User: The target is a Roadblock/LAMTOR2 domain-containing protein from Deinococcus.

Target sequence: MTATTSKQTALNDALSALRSTLPELKGVIIATSDGLPVAQTMGAGVDANRVAAMAATALGLGKRINDTLAAGTLTELSVSGTEGQVFLYSCGRGVLAVVTPAVMNLGLLHMEARDTAKVIAMVL

Starting antibody Fv, numbered sequentially along each chain: VH: QVQLQQSGPRLVRPSQTLSLTCAISGDSITNDDVIWSWIRQSPSRGLEWLGRTYYFGDVFNDYAVSVKSRITVNPDTSRNQFTLQLNSVTPEDTALYYCARATRSPSPGGGPYFDYWGQGTLVTVSS VL: QSALTQPASVSGSPGQSITISCTGTSSDIGAHDGVNWYQQHPDKAPKVLLYEVSKRPSGVSSRFSGSKSGNTASLTISGLQAEDQADYHCSSSDEDNNPVFGGGTKLTVL

The two are predicted to dock like this:
Amino acid sequence: MTATTSKQTALNDALSALRSTLPELKGVIIATSDGLPVAQTMGAGVDANRVAAMAATALGLGKRINDTLAAGTLTELSVSGTEGQVFLYSCGRGVLAVVTPAVMNLGLLHMEARDTAKVIAMVL
Amino acid sequence: QVQLQQSGPRLVRPSQTLSLTCAISGDSITNDDVIWSWIRQSPSRGLEWLGRTYYFGDVFNDYAVSVKSRITVNPDTSRNQFTLQLNSVTPEDTALYYCARATRSPSPGGGPYFDYWGQGTLVTVSS
Amino acid sequence: QSALTQPASVSGSPGQSITISCTGTSSDIGAHDGVNWYQQHPDKAPKVLLYEVSKRPSGVSSRFSGSKSGNTASLTISGLQAEDQADYHCSSSDEDNNPVFGGGTKLTVL
């Protein structure tokens, strides 16, 4: 029993709480900012390693965009498609990625996901 | 001063298991800011990453596709070390083997880089 | 076959500048800033020279600089010195976040 074990439990609890509040989410992953998955509930056939790597890369690009355009510290990024959306929230040393259906209450999503991202940042 | 000290046999017969140990001083195998890897080097393939182990709330392992069916990397917290086991070796596994620590990049999307390496162990696989 | 392409050898005279290229794909070098360079002297382990394209760890001379454009990264060594004669390896991460290396470049100082 260690602080490291407690860290994994806290991450899984944050992820479960988010899924309970937003049951329509198609997937949730917590990864390190260098692209390694540490907790997730993704659908069958989804490669968590690849998703985590893509999420970290997207945040890196978002940071470059914000730096270039003087938009300040990157906090989040969205990727919208015809069948759903992917939202990425910066969590200090990590990233929270959530996958949504095409139609969703985005106000509630952002409120709950931003709060969850703060919890994750404190754990990491 | 982080130092990685390798040990293990230098000659392994085909079909046997190659086993190497990397002892860590100046850092902990459970340091969750770093990643512990095995890398090998041969004239025909250059540097080739084989696998990693790291702690981040739990133990995680990833292995290169080329060796995934034959490799195990195990941390040992009591001895502050990690091991490589590569099963069913062939002469194609003859190489100079390194253990290495990767530090995490401070920027998102930066990726890790190997900042400390062991001294290297030349392993020959032959009858 | 290495995932990243480097020239097999380059040469230069003391005091000159030389550049070593490392070409990958849109899935590795082109995708992110996780591009690293390692120096390896004969019979020694590699030593990191640059990480994140162009950042130098403490103790690495400012004569070593890095850049990338598209899918190609470059290491430039200015003010070439005899002790720079070594093998140089580039590295990136693939789409699964696994390290990949170039084939290495032997630098000869004439």
């Amino acid at each position: 029993m260690t602080a490291t074990t407690s860290k994994q439990t806290a991450l899984n609890d944050a992820l479960s709480a988010l899924r309970s509040t937003l049951p329509e989410l198609k997937g949730v992953i917590i990864a390190t900012s260098d692209g390694l998955p540490v907790a997730q509930t993704m659908g069958a056939g989804v490669d968590a390693n690849r998703v985590a790597a893509m999420a970290a890369t997207a945040l890196g690009l978002g940071k470059r965009i914000n730096d270039t355009l003087a938009a300040g510290t990157l906090t989040e990024l969205s990727v919208s498609g015809t069948e759903g959306q992917v939202f990425l929230y910066s969590c200090g040393r990590g990233v929270l990625a959530v996958v949504t259906p095409a139609v969703m209450n985005l106000g509630l999503l952002h409120m709950e996901a931003r709060d969850t991202a703060k919890v994750i940042a404190m754990v990491l | 001063q982080v130092q990685l000290q390798q040990s293990g046999p230098r000659l392994v017969r085909p079909s046997q298991t190659l086993s190497l140990t990397c002892a860590i001083s100046g850092d902990s195998i459970t340091n969750d800011d770093v990643i512990w890897s095995w890398i090998r080097q041969s004239p025909s393939r250059g540097l080739e990453w084989l696998g990693r182990t790291y702690y981040f709330g739990d133990v995680f392992n990833d292995y290169a596709v080329s060796v995934k069916s034959r490799i195990t990397v195990n941390p040992d917290t009591s001895r502050n070390q990690f091991t490589l086991q590569l099963n069913s070796v062939t002469p194609e596994d003859t190489a100079l083997y390194y253990c290495a620590r990767a530090t995490r990049s401070p920027s998102p999307g930066g990726g890790p880089y190997f900042d400390y390496w062991g001294q290297g162990t030349l392993v020959t696989v032959s009858s | 076959q290495s995932a990243l392409t480097q020239p097999a050898s380059v040469s230069g005279s003391p005091g000159q500048s030389i550049t070593i290229s490392c070409t990958g794909t849109s899935s590795d070098i082109g995708a992110h800033d996780g591009v690293n360079w390692y120096q390896q002297h004969p019979d020694k382990a590699p030593k990191v020279l640059l990480y994140e394209v162009s950042k130098r760890p403490s103790g690495v001379s400012s004569r070593f600089s890095g850049s990338k454009s598209g899918n190609t990264a470059s290491l430039t060594i200015s003010g070439l010195q005899a002790e720079d004669q070594a093998d140089y390896h580039c590295s990136s991460s693939d789409e699964d976040n696994n390290p990949v290396f170039g084939g290495g470049t032997k630098l000869t100082v004439l």

Expert: Every structure and binding change discussed here is a computational prediction, not an experimental observation.

User: What happens with heavy-chain Asp33Tyr and Arg104Val?

Expert: The pair is predicted to be very damaging. Heavy-chain Asp33 originally forms a salt bridge with target Arg93, and heavy-chain Arg104 with target Asp34. Neither neutral replacement can do that, which may explain the loss, though the variant cannot be placed reliably on the target.

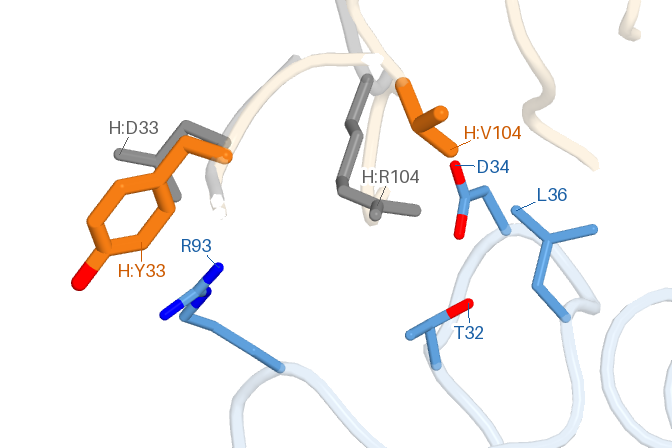
Heavy-chain Asp33Tyr and Arg104Val are overlaid on the earlier pose near target Asp34 and Arg93, with old side chains gray, new ones orange and target residues blue. Each close-up shows one of several predicted models, with close polar atoms joined by dashes; a bond that most other predictions lack is treated as absent in the text.

User: What about heavy-chain Tyr54Asn and Gly57Lys?

Expert: This is a much poorer predicted binder than the start. In CDR-H2, Tyr54 rests against target Leu36, while Gly57 grazes target Lys7 and its neighbors. The new contacts are uncertain, but asparagine plausibly gives up hydrophobic contact, and lysine may bring like charges together.

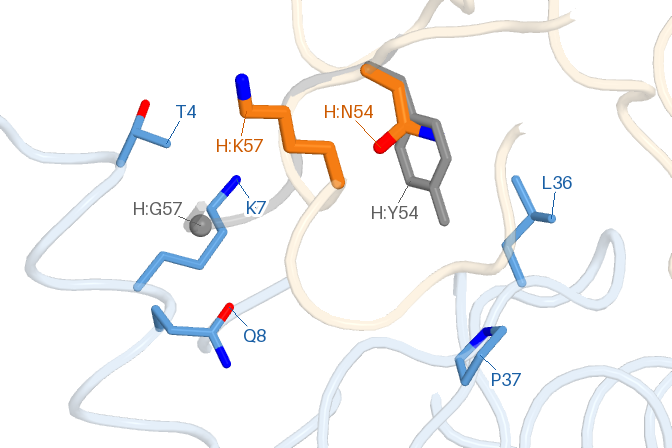
Heavy-chain Tyr54Asn and Gly57Lys are overlaid on the earlier pose near target Lys7 and Leu36.

User: And heavy-chain Asp33Tyr, Arg52Met and Tyr54Glu?

Expert: Together they are predicted to be severely damaging, leaving no dependable pose. Heavy-chain Arg52 only brushes target Leu36 beforehand. Losing the bridge to target Arg93 and putting a carboxylate beside that leucine could both be costly.

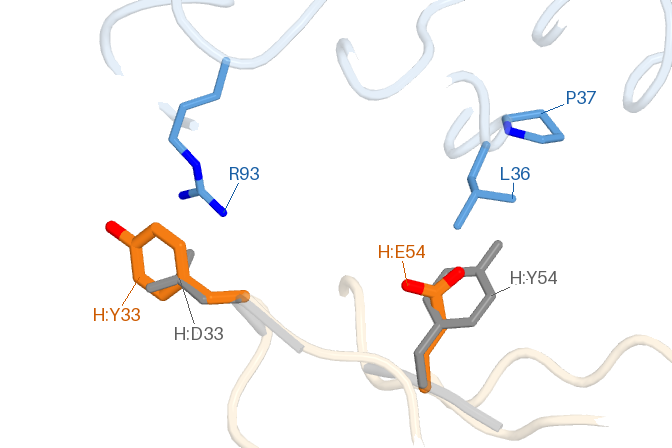
Heavy-chain Tyr54Glu and Asp33Tyr are superimposed on the earlier pose beside target Leu36 and Arg93.

User: How do heavy-chain Asp33Trp, Arg52Met and Phe60Ile fare?

Expert: They give a far poorer predicted binder, so the start remains the working design. The charge partner of target Arg93 goes again, along with the ring lying against target Val38. Without a trustworthy pose or separate substitutions, the blame cannot be divided.

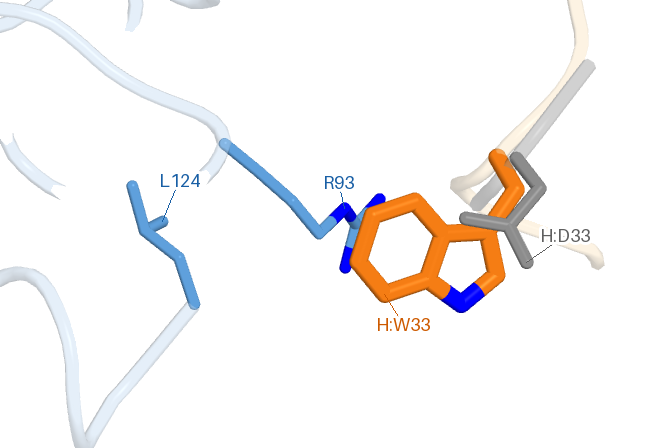
Heavy-chain Asp33Trp is overlaid on the earlier pose near target Arg93 and Leu124.

User: What comes of heavy-chain Arg104Val with light-chain Ala31Gly?

Expert: This round is predicted to be damaging. Valine still contacts target Asp34 but cannot form arginine's salt bridge, while glycine, like alanine, only skims target Thr57. Heavy-chain Pro112 gains contact with target Asp34, apparently without making up for the lost charge pairing.

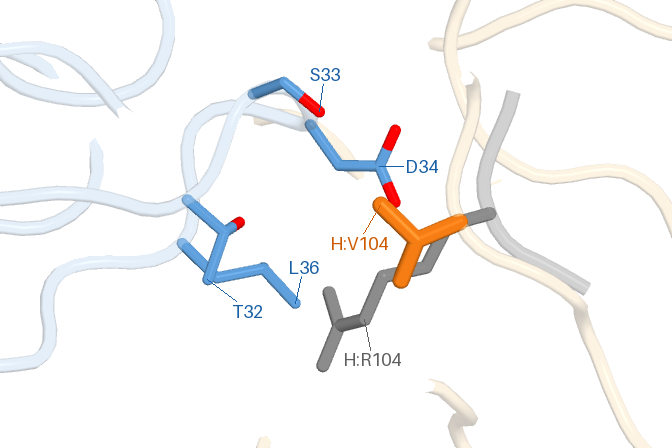
Heavy-chain Arg104Val appears with target Thr32, Ser33, Asp34 and Leu36.

User: What about heavy-chain Pro106Glu and Ser107Asp?

Expert: The result is a better predicted binder and becomes the working design. In CDR-H3, Pro106 has no lasting target contact, whereas Glu106 lies against target Arg93 and forms a salt bridge. Heavy-chain Asp107 keeps serine's faint contact with target Ser33 and also grazes target Lys63. Acids probably suit these basic neighbors. Nearby, heavy-chain Arg104 trades its bridge to target Asp34 for a backbone hydrogen bond to target Arg93, and the heavy-chain Ser105 backbone now bonds to that aspartate.

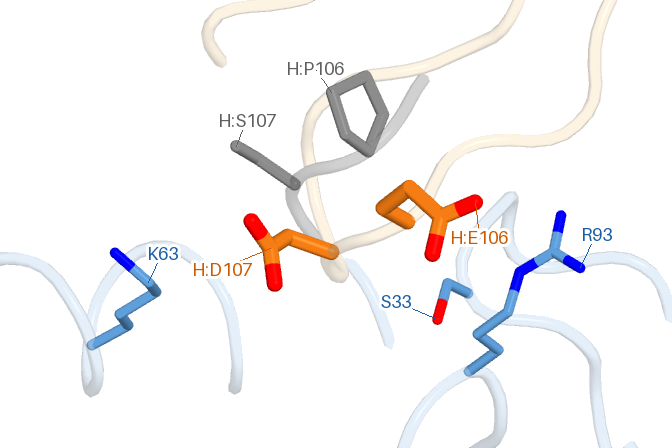
Heavy-chain Pro106Glu and Ser107Asp are shown with target Ser33, Lys63 and Arg93.

User: And heavy-chain Tyr54Leu, Val59Trp and Pro112Ser?

Expert: The combination is predicted to be advantageous, and all three carry forward. Leucine gives up tyrosine's hydrogen bond to the target Pro37 backbone but stays against target Leu36, suggesting that an aliphatic side chain suffices. Heavy-chain position 59 has no persistent contact either way, and serine touches target Asp34 less than proline does. Heavy-chain Phe60 now reaches target Leu36, and the heavy-chain Asn61 backbone bonds to target Asn49, so the benefit may be indirect.

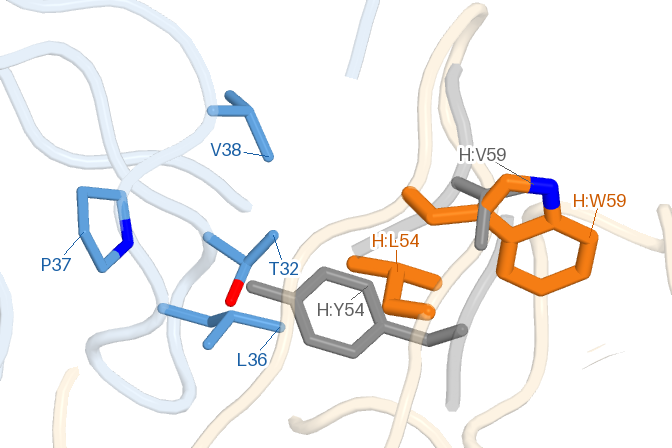
Heavy-chain Tyr54Leu and Val59Trp are drawn with target Leu36, Pro37 and Val38.

User: What do heavy-chain Glu106Pro and Ser112Pro do?

Expert: Restoring both prolines makes a poorer predicted binder. Heavy-chain position 106 loses its salt bridge to target Arg93, while position 112 stays in marginal contact with target Asp34. Hydrogen bonds to target Ser33 and Asn49 also disappear. The missing glutamate is the likelier cause, though it is not isolated.

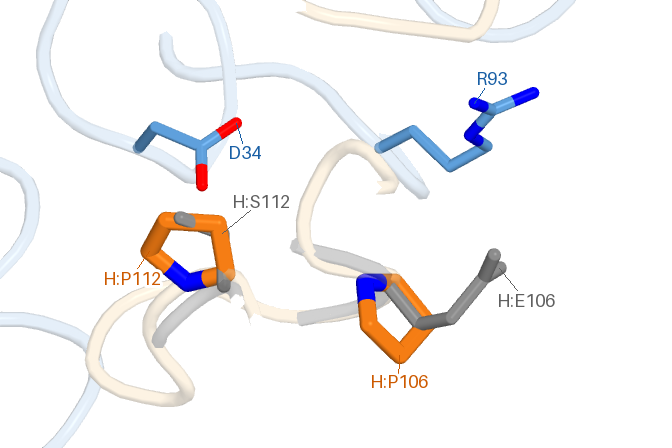
Heavy-chain Glu106Pro and Ser112Pro appear with target Asp34 and Arg93.

User: How about heavy-chain Tyr55Phe and Phe56Ser?

Expert: These substitutions are predicted to be damaging. Without its hydroxyl, heavy-chain position 55 loses its hydrogen bond and packing with target Thr4. Serine at heavy-chain position 56 hardly reaches target Lys7 and Leu124, where phenylalanine makes firm contact, so it is probably too small and polar.

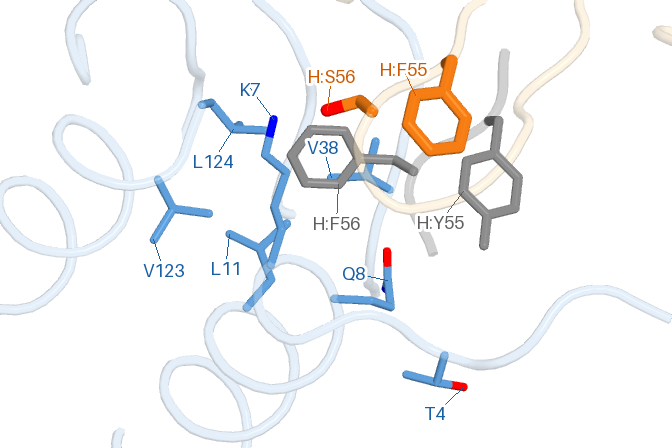
Heavy-chain Tyr55Phe and Phe56Ser are shown with target Thr4, Lys7 and Leu124.

User: What follows from heavy-chain Asp32Arg and Tyr55His?

Expert: The variant is a much poorer predicted binder, and its placement is unresolved. Heavy-chain Asp32 pairs with target Lys7 in the working design, so arginine could turn attraction into repulsion. Histidine may also fail to reproduce tyrosine's hydrogen bond to target Thr4.

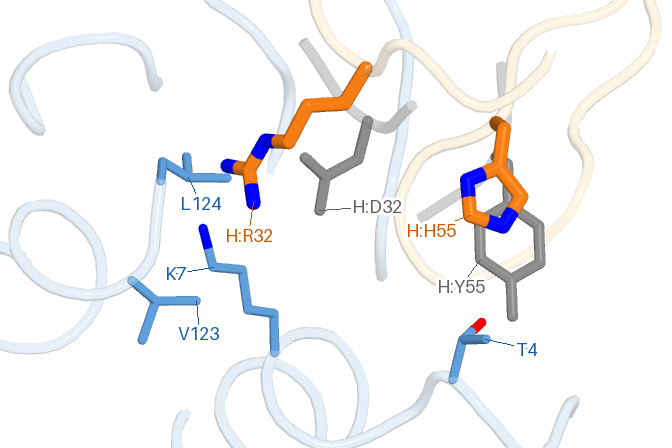
Heavy-chain Asp32Arg and Tyr55His are drawn with target Thr4 and Lys7.

User: And heavy-chain Glu106Trp and Asp107Leu with light-chain Ala31Gln?

Expert: This set is predicted to be highly damaging. Beforehand, the glutamate bridges to target Arg93, the aspartate rests against target Lys63, and the alanine backbone bonds to target Arg64. No reliable pose shows the new contacts, but hydrophobic replacements for the acids seem ill matched to this basic surface.

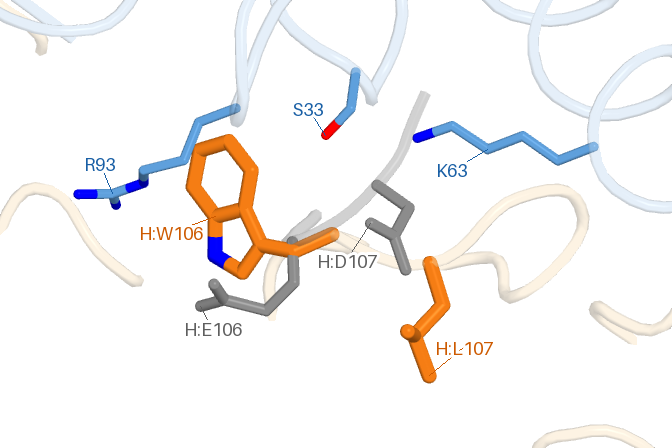
Heavy-chain Glu106Trp and Asp107Leu appear with target Ser33, Lys63 and Arg93.

User: What happens with heavy-chain Phe56Leu and light-chain Ser93Arg?

Expert: They yield a better predicted binder, which becomes the working design. Leucine keeps phenylalanine's contacts with target Lys7 and Leu124, adds target Val38, and makes a backbone-to-backbone hydrogen bond with target Gln8. Light-chain position 93, previously without a stable contact, now forms a salt bridge with target Asp34, whose backbone also gains a hydrogen bond from heavy-chain Arg52. Closer fit and the new charge pair may both contribute.

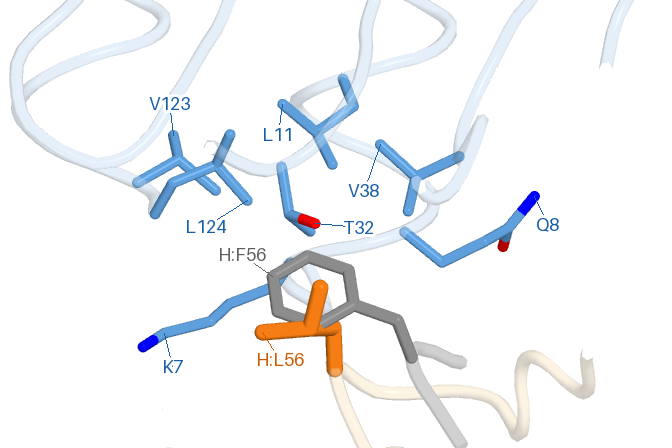
Heavy-chain Phe56Leu is shown with target Lys7, Gln8, Val38 and Leu124.

User: What about heavy-chain Leu54Tyr with light-chain Glu95Lys?

Expert: That pairing is predicted to be very damaging. Lysine replaces a salt bridge to target Arg50 with a close approach of like charges. Tyrosine still contacts target Leu36, but heavy-chain Phe60 no longer does, and the recently gained hydrogen bonds to target Gln8 and Asp34 vanish. Repulsion, a CDR-H2 loop shifted by the larger ring, or both could be responsible.

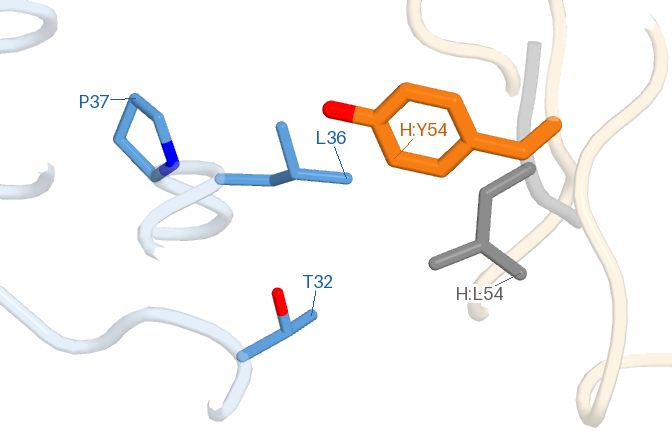
Heavy-chain Leu54Tyr is drawn with target Thr32, Leu36 and Pro37.

User: How do heavy-chain Leu56Phe and Arg104Ala fare with light-chain His32Gly?

Expert: They make a far poorer predicted binder. Phenylalanine adds contact with target Leu11 but lacks the backbone bond to target Gln8. Alanine removes a positive charge near target Arg93, yet only brushes target Ser33 and Asp34. Glycine forfeits histidine's hydrogen bond and packing with target Thr57. The combined losses probably outweigh any relief from repulsion.

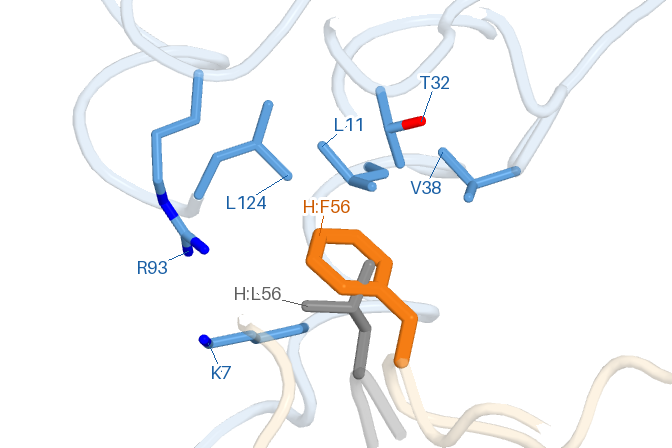
Heavy-chain Leu56Phe appears with target Lys7, Leu11, Val38 and Leu124.

User: And heavy-chain Phe60Ile with light-chain Glu95Arg?

Expert: These are predicted to be tolerated, with no clear gain, so the working design stays. Isoleucine keeps contact with target Val38 but loses phenylalanine's reach to target Gln8 and Leu36. Arginine gives up the bridge to target Arg50, yet lies against it despite their like charges. Light-chain Asn97 gains a hydrogen bond to the target Asp34 backbone, and light-chain Lys68 is no longer close to target Arg64, which may compensate. A positive charge at light-chain position 95 is therefore not always predicted to be damaging.

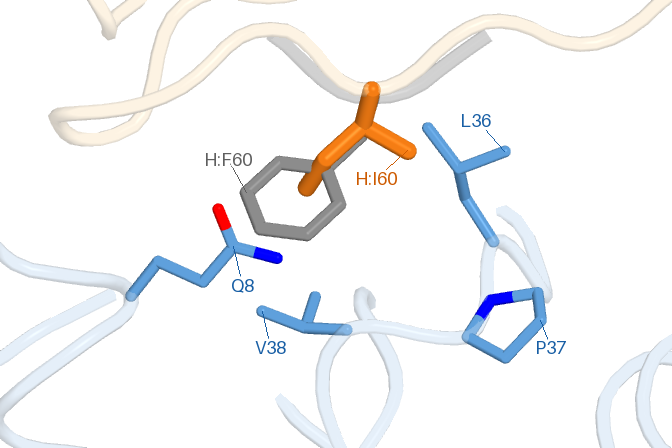
Heavy-chain Phe60Ile is shown with target Gln8, Leu36 and Val38.

User: Which design is best overall?

Expert: The working design carrying heavy-chain Tyr54Leu, Phe56Leu, Val59Trp, Pro106Glu, Ser107Asp and Pro112Ser, plus light-chain Ser93Arg. It is a far better predicted binder than the start.

Its sequence: VH: QVQLQQSGPRLVRPSQTLSLTCAISGDSITNDDVIWSWIRQSPSRGLEWLGRTLYLGDWFNDYAVSVKSRITVNPDTSRNQFTLQLNSVTPEDTALYYCARATRSEDPGGGSYFDYWGQGTLVTVSS VL: QSALTQPASVSGSPGQSITISCTGTSSDIGAHDGVNWYQQHPDKAPKVLLYEVSKRPSGVSSRFSGSKSGNTASLTISGLQAEDQADYHCSSRDEDNNPVFGGGTKLTVL

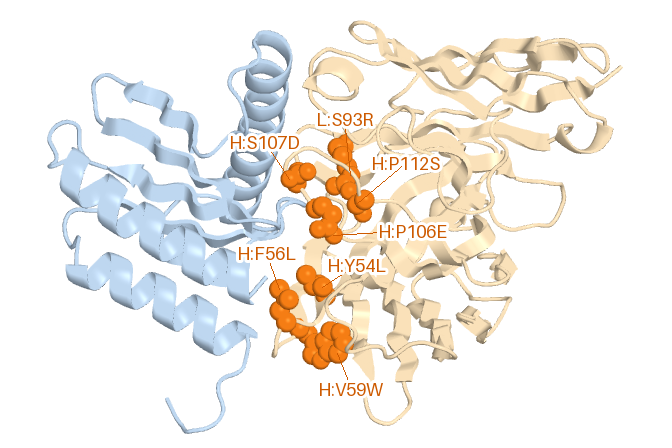
The final complex shows the target in pale blue and the binder in pale orange, with substituted side chains as orange spheres.

User: What does this target want from a binder?

Expert: The predictions favor hydrophobic packing surrounded by complementary charges, although the substitutions come in groups, so individual preferences are inferences. Leucines at heavy-chain positions 54 and 56, together with heavy-chain Phe60, cover target Leu36, Val38 and Leu124. Heavy-chain Pro108 sits against target Ala56, Leu59 and Val95.

Acids are favored opposite the basic residues: heavy-chain Asp32 at target Lys7, heavy-chain Asp33 and Glu106 at target Arg93, and heavy-chain Asp107 near target Lys63. Likewise, light-chain Asp33 meets target Arg64, and light-chain Glu95 and Asp96 meet target Arg50, though that glutamate appears replaceable in some settings. Light-chain Arg93 gives target Asp34 a positive partner, and light-chain His32 hydrogen-bonds to target Thr57.

The predictions disfavor combinations that remove those heavy-chain acids, put small polar or charged side chains at heavy-chain positions 54 or 56, restore aromatic rings there, or shorten heavy-chain Arg104 to a small nonpolar residue.